# Editing a nanobody against a DUF4168 domain-containing protein

Target, a DUF4168 domain-containing protein from Chlamydiia: MSDVGGVGGSQPEYSPEEIRGYKKDYEKGFDLFQRAFHAYNQPKVEEHKKEQLKKVMHEALNIMNETASIALKKDKLADEERLSNDYAAFVQNPTEENQKKVQSDLESLK

Starting nanobody template, numbered sequentially along the chain: QVQLQESGGGLVQPGGSLRLSCAASGTNLERHPEGWYRQAPGKERELVASIYRLSSTDYAESVEGRFTISRDNVKNTLYLQMNSLKPEDTAMYYCRDARSQSWGQGTQVTVSS

Modelled complex:
Amino acid sequence: MSDVGGVGGSQPEYSPEEIRGYKKDYEKGFDLFQRAFHAYNQPKVEEHKKEQLKKVMHEALNIMNETASIALKKDKLADEERLSNDYAAFVQNPTEENQKKVQSDLESLK
Amino acid sequence: QVQLQESGGGLVQPGGSLRLSCAASGTNLERHPEGWYRQAPGKERELVASIYRLSSTDYAESVEGRFTISRDNVKNTLYLQMNSLKPEDTAMYYCRDARSQSWGQGTQVTVSS
């Protein structure tokens, strides 16, 4: 992604420092999501703890979604959208199949 | 409409301290990179400090250890605490908000005996 502004003044213009900041935030969100997802899927996790981990995953994914257009290369944006959709499906129906889809999406975004 | 209003500049002796404030309206400072930049006469504007959503920070090498950037999300205000000020810190200081891509009008800091 470029930090160069366009003629006409309406296009986003981010400095290298700002782009680095968005990338750092994305990476922290990704790490937080991945760790929370792993913890959520451990055997015998109490339901109260699972609810807390879902809140953590929701916030982490929000950070990732809000920063992805600046932090990621264009060819990764579809992978990010797929993660968001597969996570929503997993939360609604936490089958092993849906868990594996989320895990695969996470691997593709490394 | 977005407005960023800097304040807290002034004249200070070497070794002194100042705290700059940047009050924002029309934008939320909480979720996006913000920063302080400075420009001395005849020089290009340079980054002084940046703060990011998860409170990680970056500093120019020349100010690290002496300056601290922080943010108050309730007051929607960005701060720069400047300690151990030197004459070379003399400049117009500007705040920058990445989300709105806005600049403030600046506040002058002059470090002189």

All structures and binding effects here are model predictions, not experimental findings.

## Design 1: R31K, Y52K, L54V, R96I

Relative to the template, would these four edits be expected to raise or lower binding?

Prediction: Lower it, most likely. The edits span all three binding loops: CDR1 (position 31), CDR2 (52 and 54) and CDR3 (96). Neither this design nor the template settles into a reliable pose, so contacts cannot explain the drop. The template stays.

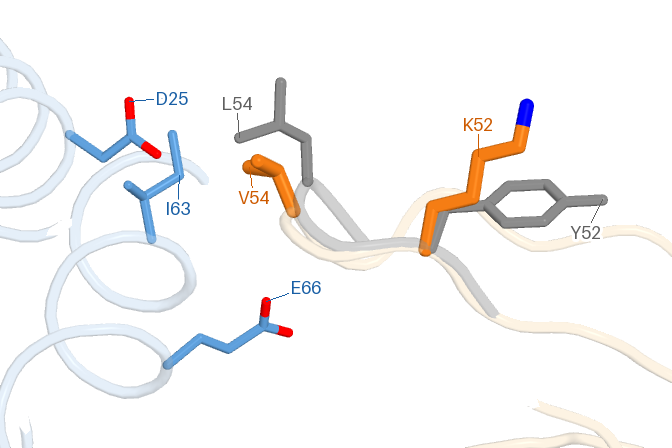
L54V and Y52K, with the old binder overlaid on the new pose near target Asp25, Ile63 and Glu66 (old side chains gray, new orange, target residues blue). Throughout, dashed lines are the polar contacts of just the one model drawn; only those that persist from model to model count as bonds in the text.

## Design 2: R53E, R99Q

Give a verdict on R53E with R99Q: tighter, looser or the same predicted binding?

Prediction: Looser. The binder loses a positive charge in CDR3 and has one reversed in CDR2. That may suit the target's many acidic residues poorly, but there is still no dependable pose to check. Neither edit is kept.

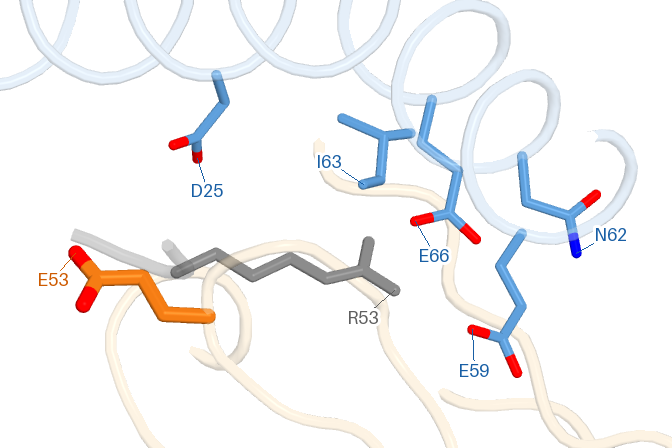
R53E near target Asp25, Glu59 and Glu66.

## Design 3: D58E

Is the modelled effect of D58E on affinity positive, negative or null?

Prediction: Positive, and large. A well-defined complex appears, in which the binder's CDR2 Glu58 forms a salt bridge with target Arg20. Glutamate has the same charge as aspartate but is one methylene longer, so the gain plausibly comes from reach. This design becomes the template.

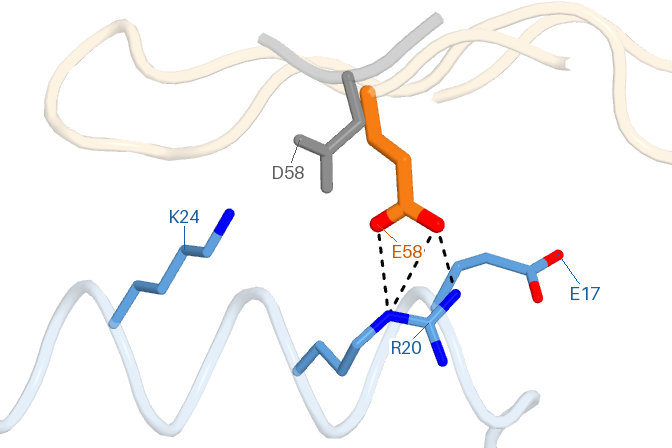
D58E near target Glu17, Arg20 and Lys24.

## Design 4: L54D, S56I

Characterise the predicted binding outcome of L54D with S56I.

Prediction: Greatly impaired binding. In the template's CDR2, Leu54 rests against target Lys28 and Ile63 while making a backbone hydrogen bond to target Asp25; binder Ser56 only grazes that lysine. The edited design has no reliable pose. Aspartate could sacrifice nonpolar contact and repel Asp25, though S56I may also contribute. Both edits are dropped.

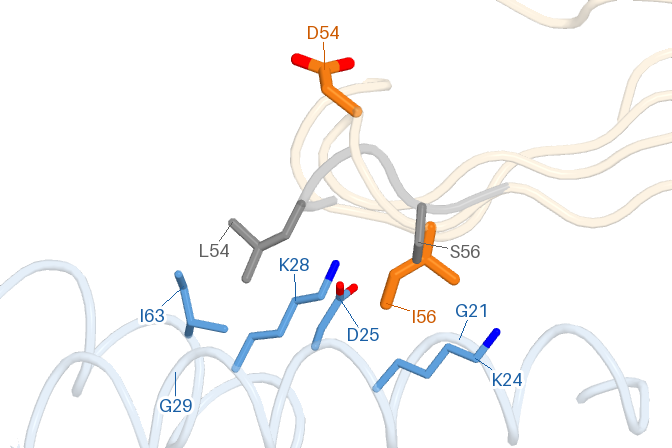
S56I and L54D, overlaid on the template's pose near target Asp25, Lys28 and Ile63.

## Design 5: P33K

Would the P33K variant be a stronger or weaker candidate for binding in the model?

Prediction: Much weaker, it seems. The binder's CDR1 Pro33 nestles against target Glu18 and Tyr22, and with lysine the complex becomes uncertain. Despite the acid nearby, this spot probably needs a compact side chain more than a long, charged one. Proline stays.

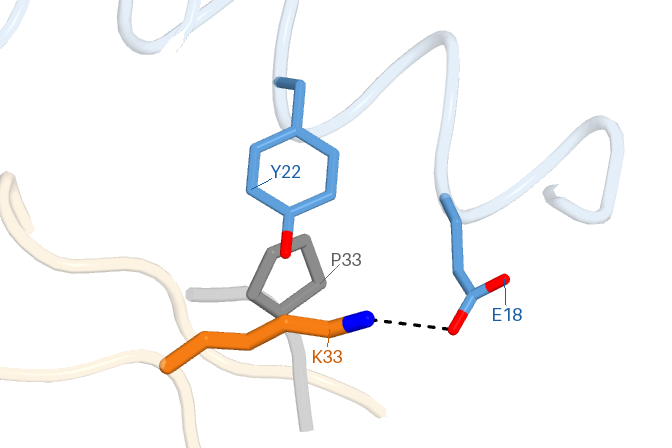
P33K near target Glu18 and Tyr22.

## Design 6: Y52S, R99G

Would Y52S with R99G be expected to raise or lower binding?

Prediction: Raise it, most likely. The binder's CDR2 Tyr52 lies against target Gly21 and Lys24 and hydrogen-bonds to the backbone of target Glu17. Serine keeps only the Gly21 contact but adds a hydrogen bond to target Asp25, while binder Ser56 gains one to target Lys28. A smaller residue may let the loop sit closer to the helix.

CDR3 position 99 merely brushes target Tyr22 before and after, though its share of the gain cannot be separated. Both edits enter the template.

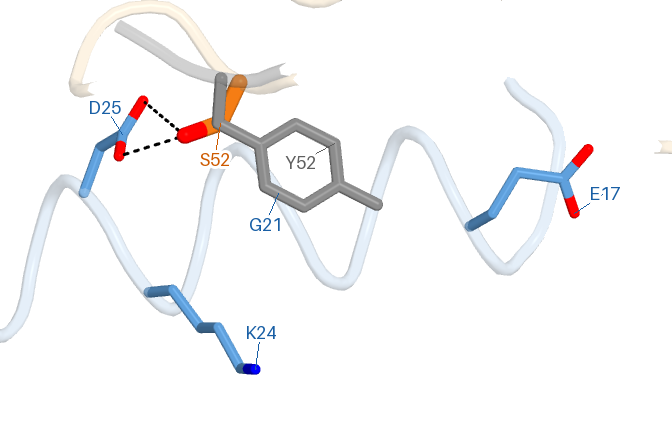
Y52S near target Glu17, Gly21, Lys24 and Asp25.

## Design 7: R31M, P33G, L54K, A98P

Give a verdict on these edits: tighter, looser or the same predicted binding?

Prediction: Much looser. All four replace contacting binder residues. In CDR1, Arg31 pairs with target Glu66 and Pro33 meets target Glu18 and Tyr22. CDR2 Leu54 covers target Asp25, Lys28 and Ile63, and CDR3 Ala98 touches target Tyr14 and Glu18. No trustworthy pose remains, and no single edit can be blamed. The template stands.

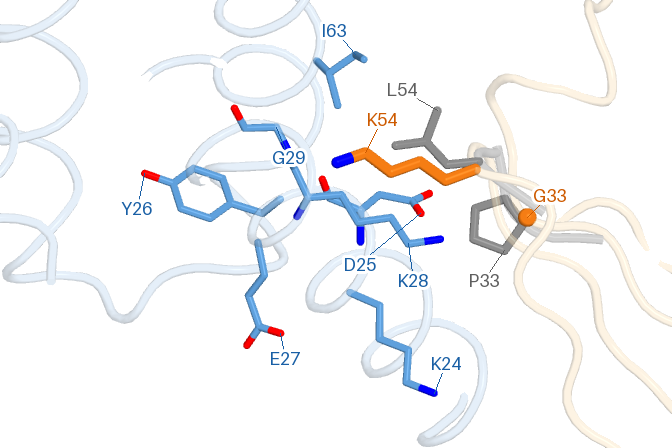
L54K and P33G, overlaid on the template's pose near target Asp25, Lys28 and Ile63.

## Design 8: L54S

Is the modelled effect of L54S on affinity positive, negative or null?

Prediction: Negative. The binder's Ser54 retains the backbone hydrogen bond to target Asp25, adds another to that residue and still touches target Lys28. However, it loses target Ile63, and binder Ser56 loses its hydrogen bond to Lys28. Leucine's nonpolar bulk appears to be worth more than the added polar contact, and it stays.

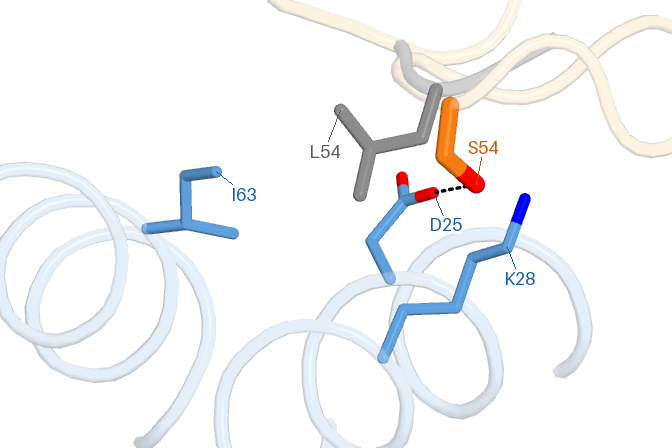
L54S near target Asp25, Lys28 and Ile63.

## Design 9: H32V, R53H

Characterise the predicted binding outcome of H32V with R53H.

Prediction: Severely impaired binding. The template's CDR1 His32 hydrogen-bonds to target Tyr22, and its CDR2 Arg53 makes a salt bridge with target Glu66 and a backbone hydrogen bond to target Asp25. Valine has no polar side-chain group, and histidine is shorter than arginine and mostly neutral. Either could explain why the pose becomes unreliable. Neither is kept.

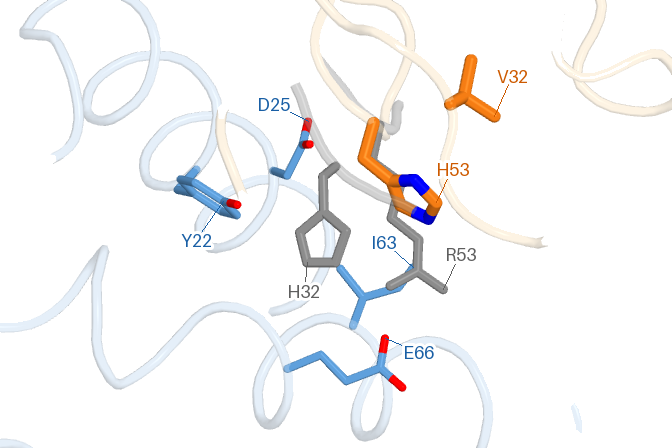
R53H and H32V, overlaid on the template's pose near target Tyr22, Asp25 and Glu66.

## Design 10: S50R, R96K

Would S50R with R96K make a stronger or weaker candidate for binding in the model?

Prediction: Far weaker, it seems. The binder's CDR2 Ser50 scarcely reaches target Glu17, whereas arginine presses against it and hydrogen-bonds to its backbone. In CDR3, Lys96 preserves Arg96's salt bridge with target Glu18, and binder Gln101 trades a hydrogen bond to the target's Glu13 backbone for one to Glu18. These contacts do not explain so large a loss. The template is unchanged.

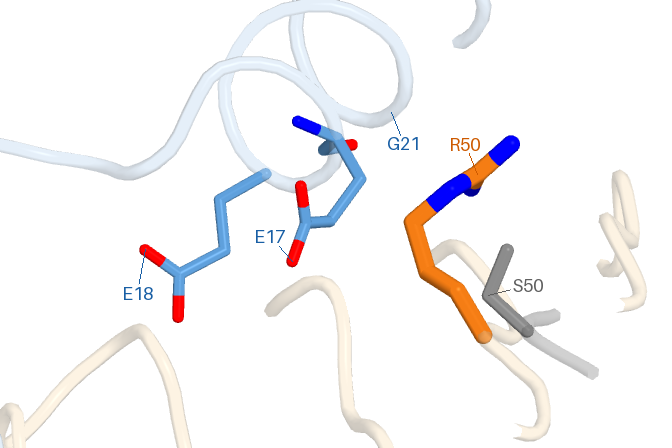
S50R near target Glu17, Glu18 and Gly21.

## Design 11: S50V

Would S50V be expected to raise or lower binding?

Prediction: Raise it, most likely. The binder's Val50 turns serine's glancing contact with target Glu17 into real packing, probably by filling a small gap beside the glutamate's nonpolar stem. Binder Gln101 also shifts, leaving target Pro12 and the Glu13 backbone to engage the Glu13 side chain. S50V joins the template.

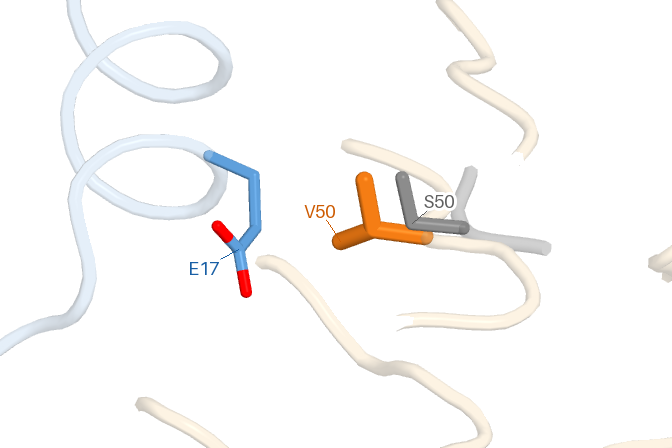
S50V beside target Glu17.

## Design 12: R31F, P33V, S52A, S55G

Give a verdict on these edits: tighter, looser or the same predicted binding?

Prediction: Tighter. In the binder's CDR1, Val33 keeps proline's contacts with target Glu18 and Tyr22 and adds target Gly21. Phe31 makes no lasting contact, giving up arginine's salt bridge with target Glu66. In CDR2, Ala52 stays on Gly21 without serine's hydrogen bond to target Asp25, and position 55 has no persistent contact either way.

Binder Arg53 now reaches target Ile63, and binder Leu54 adds a backbone hydrogen bond to target Lys28. A snugger fit may outweigh the lost polar contacts, but credit belongs to the set. All four edits enter the template.

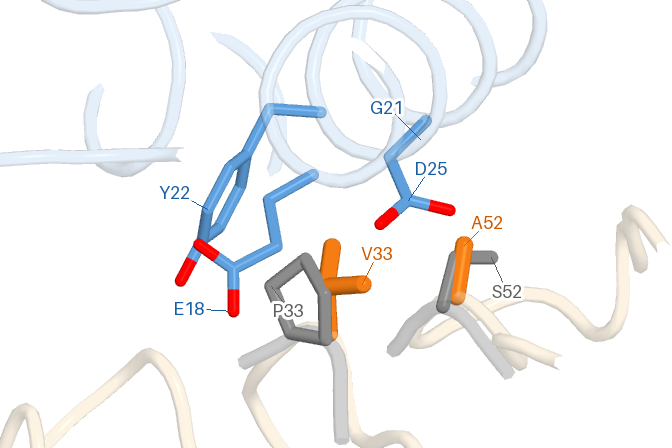
P33V and S52A near target Glu18, Gly21, Tyr22 and Asp25.

## Design 13: V33G, E58Y, A98L, Q101Y

Is the modelled effect of these edits on affinity positive, negative or null?

Prediction: Strongly negative. The binder gives up Val33's packing side chain and the charge that pairs Glu58 with target Arg20. Larger residues also replace CDR3 Ala98, which sits against target Tyr14, Glu18 and Tyr22, and Gln101, which meets target Pro12 and Glu13. Any of these could account for the now uncertain pose. None is kept.

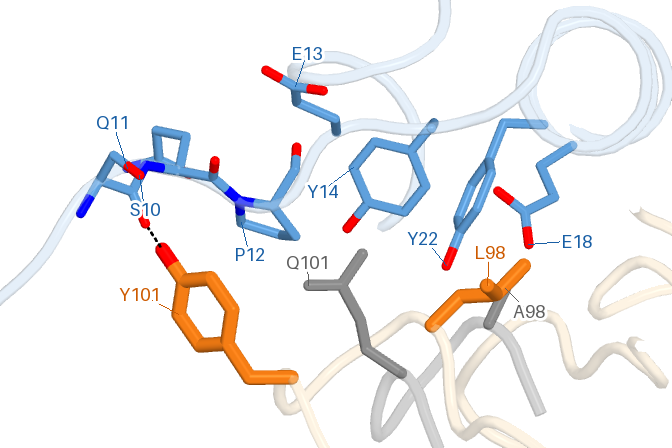
Q101Y and A98L near target Pro12, Glu13, Tyr14 and Tyr22.

## Design 14: A52L, L54H

Characterise the predicted binding outcome of A52L with L54H.

Prediction: Greatly impaired binding, with no dependable pose. Leucine may crowd target Gly21, where the binder's Ala52 fits, while the more polar histidine may replace Leu54 poorly against target Lys28 and Ile63. The two effects cannot be separated, and the template stays.

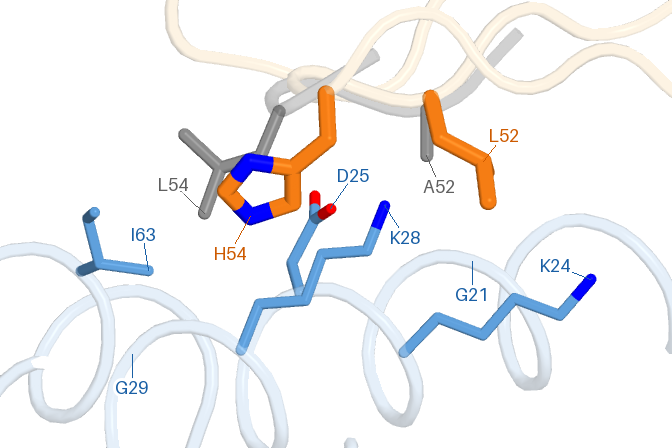
L54H and A52L near target Gly21, Lys28 and Ile63.

## Design 15: A52W

Would the A52W variant be a stronger or weaker candidate for binding in the model?

Prediction: Much weaker, it seems. This edit alone leaves the complex ill defined. Target Gly21 has no side chain, so the binder's Ala52 can approach the helix closely, and tryptophan probably prevents that. An earlier template does accommodate tyrosine, so the limit on size may depend on shape and neighbouring residues. Alanine stays.

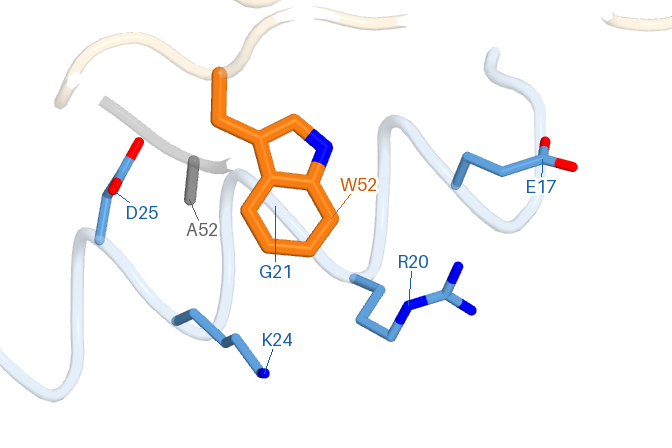
A52W near target Gly21, Lys24 and Asp25.

## Design 16: H32R, A52M, R53K, S56V

Would these four edits be expected to raise or lower binding?

Prediction: Lower it sharply, most likely. No reliable pose survives. The binder's His32 only skims target Tyr22 in this template, so the CDR2 edits offer clearer explanations. Methionine adds bulk over target Gly21, lysine may not reproduce Arg53's contacts with target Ile63 and Glu66, and valine lacks Ser56's hydroxyl for bonding to target Lys28. The cause is not isolated, and all four are dropped.

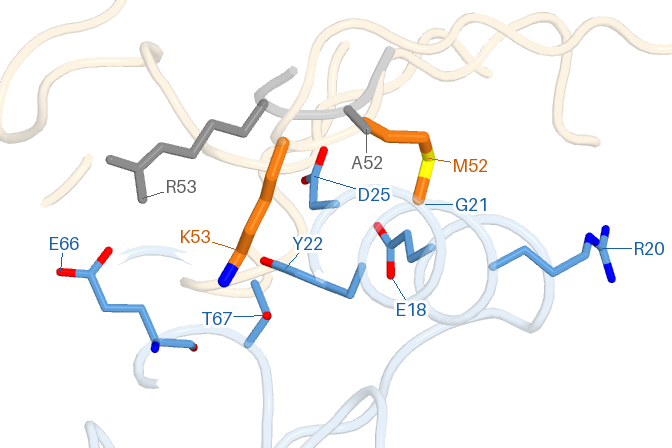
R53K and A52M, overlaid on the template's pose near target Gly21, Asp25 and Glu66.

## Design 17: R96H, Q101N

Give a verdict on R96H with Q101N: tighter, looser or the same predicted binding?

Prediction: Much looser. In the binder's CDR3, His96 makes only a hydrogen bond to target Glu18, where arginine forms a salt bridge. Asn101 still touches target Pro12, but both positions lose their hydrogen bonds to the target's Glu13 backbone. The binder's framework Tyr37 also loses hold of target Glu17. The shorter side chains seem unable to anchor this end of the interface, and the template stands.

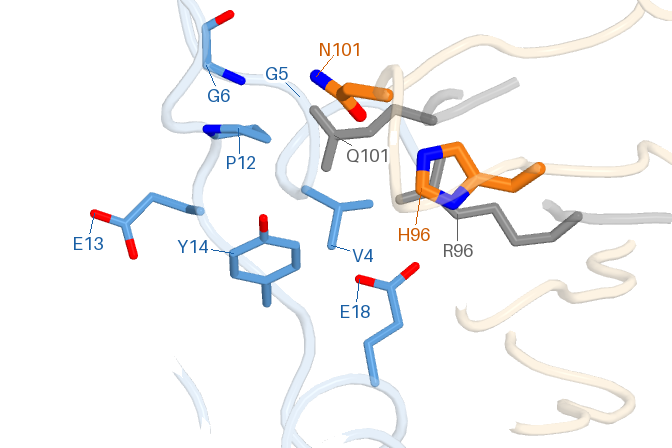
Q101N and R96H near target Pro12, Glu13 and Glu18.

## Design 18: R96Y

Is the modelled effect of R96Y on affinity positive, negative or null?

Prediction: Strongly negative. The binder's Arg96 engages both target Glu18 and the target's Glu13 backbone, and with neutral tyrosine the pose is no longer credible. Arginine's combination of charge, reach and hydrogen-bond donors probably matters here, so it stays.

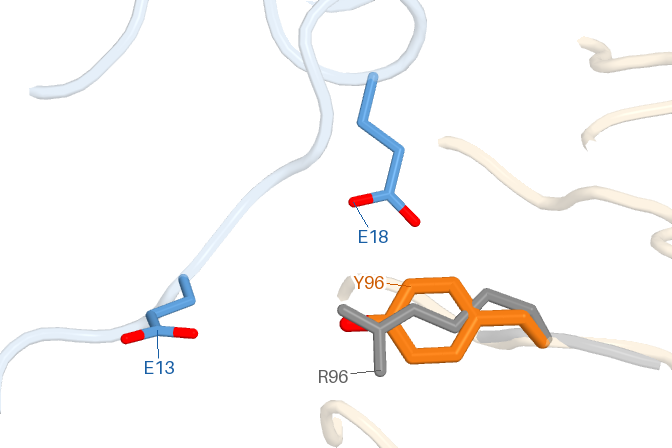
R96Y, overlaid on the template's pose near target Glu13 and Glu18.

## What the target wants from a binder

Design 12 is the best overall, with a confidently modelled interface and far better predicted binding than the start. It carries R31F, P33V, S50V, Y52A, S55G, D58E and R99G.

Final sequence: QVQLQESGGGLVQPGGSLRLSCAASGTNLEFHVEGWYRQAPGKERELVAVIARLGSTEYAESVEGRFTISRDNVKNTLYLQMNSLKPEDTAMYYCRDAGSQSWGQGTQVTVSS

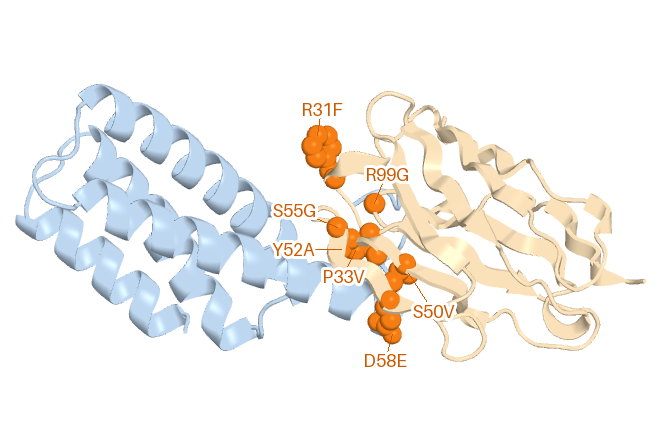
The final complex, with the target pale blue, the binder pale orange and side chains that differ from the start as orange spheres.

The predictions favor salt bridges from long side chains: binder Glu58 to target Arg20, binder Arg96 to target Glu18, and binder Arg53 to target Glu66. Single edits support the first two, while position 53 is only changed alongside others.

Between these anchors, they favor compact nonpolar residues: binder Val33, Ala52 and Ala98 against the target's Glu18, Gly21 and Tyr22 surface, and binder Val50 against target Glu17. Binder Leu54 supplies a larger nonpolar contact with target Lys28 and Ile63. Hydrogen bonds complete the interface, from binder Tyr37 to target Ser15 and Glu17, binder Ser56 to target Lys28, and binder Gln101 to the target's Glu13 backbone.

The predictions argue against bulky residues at binder position 52, lysine at 33, polar replacements for Leu54, shortening Glu58 and replacing Arg96. Although the target site is rich in acids, they favor positive charge only where the side chain also fits.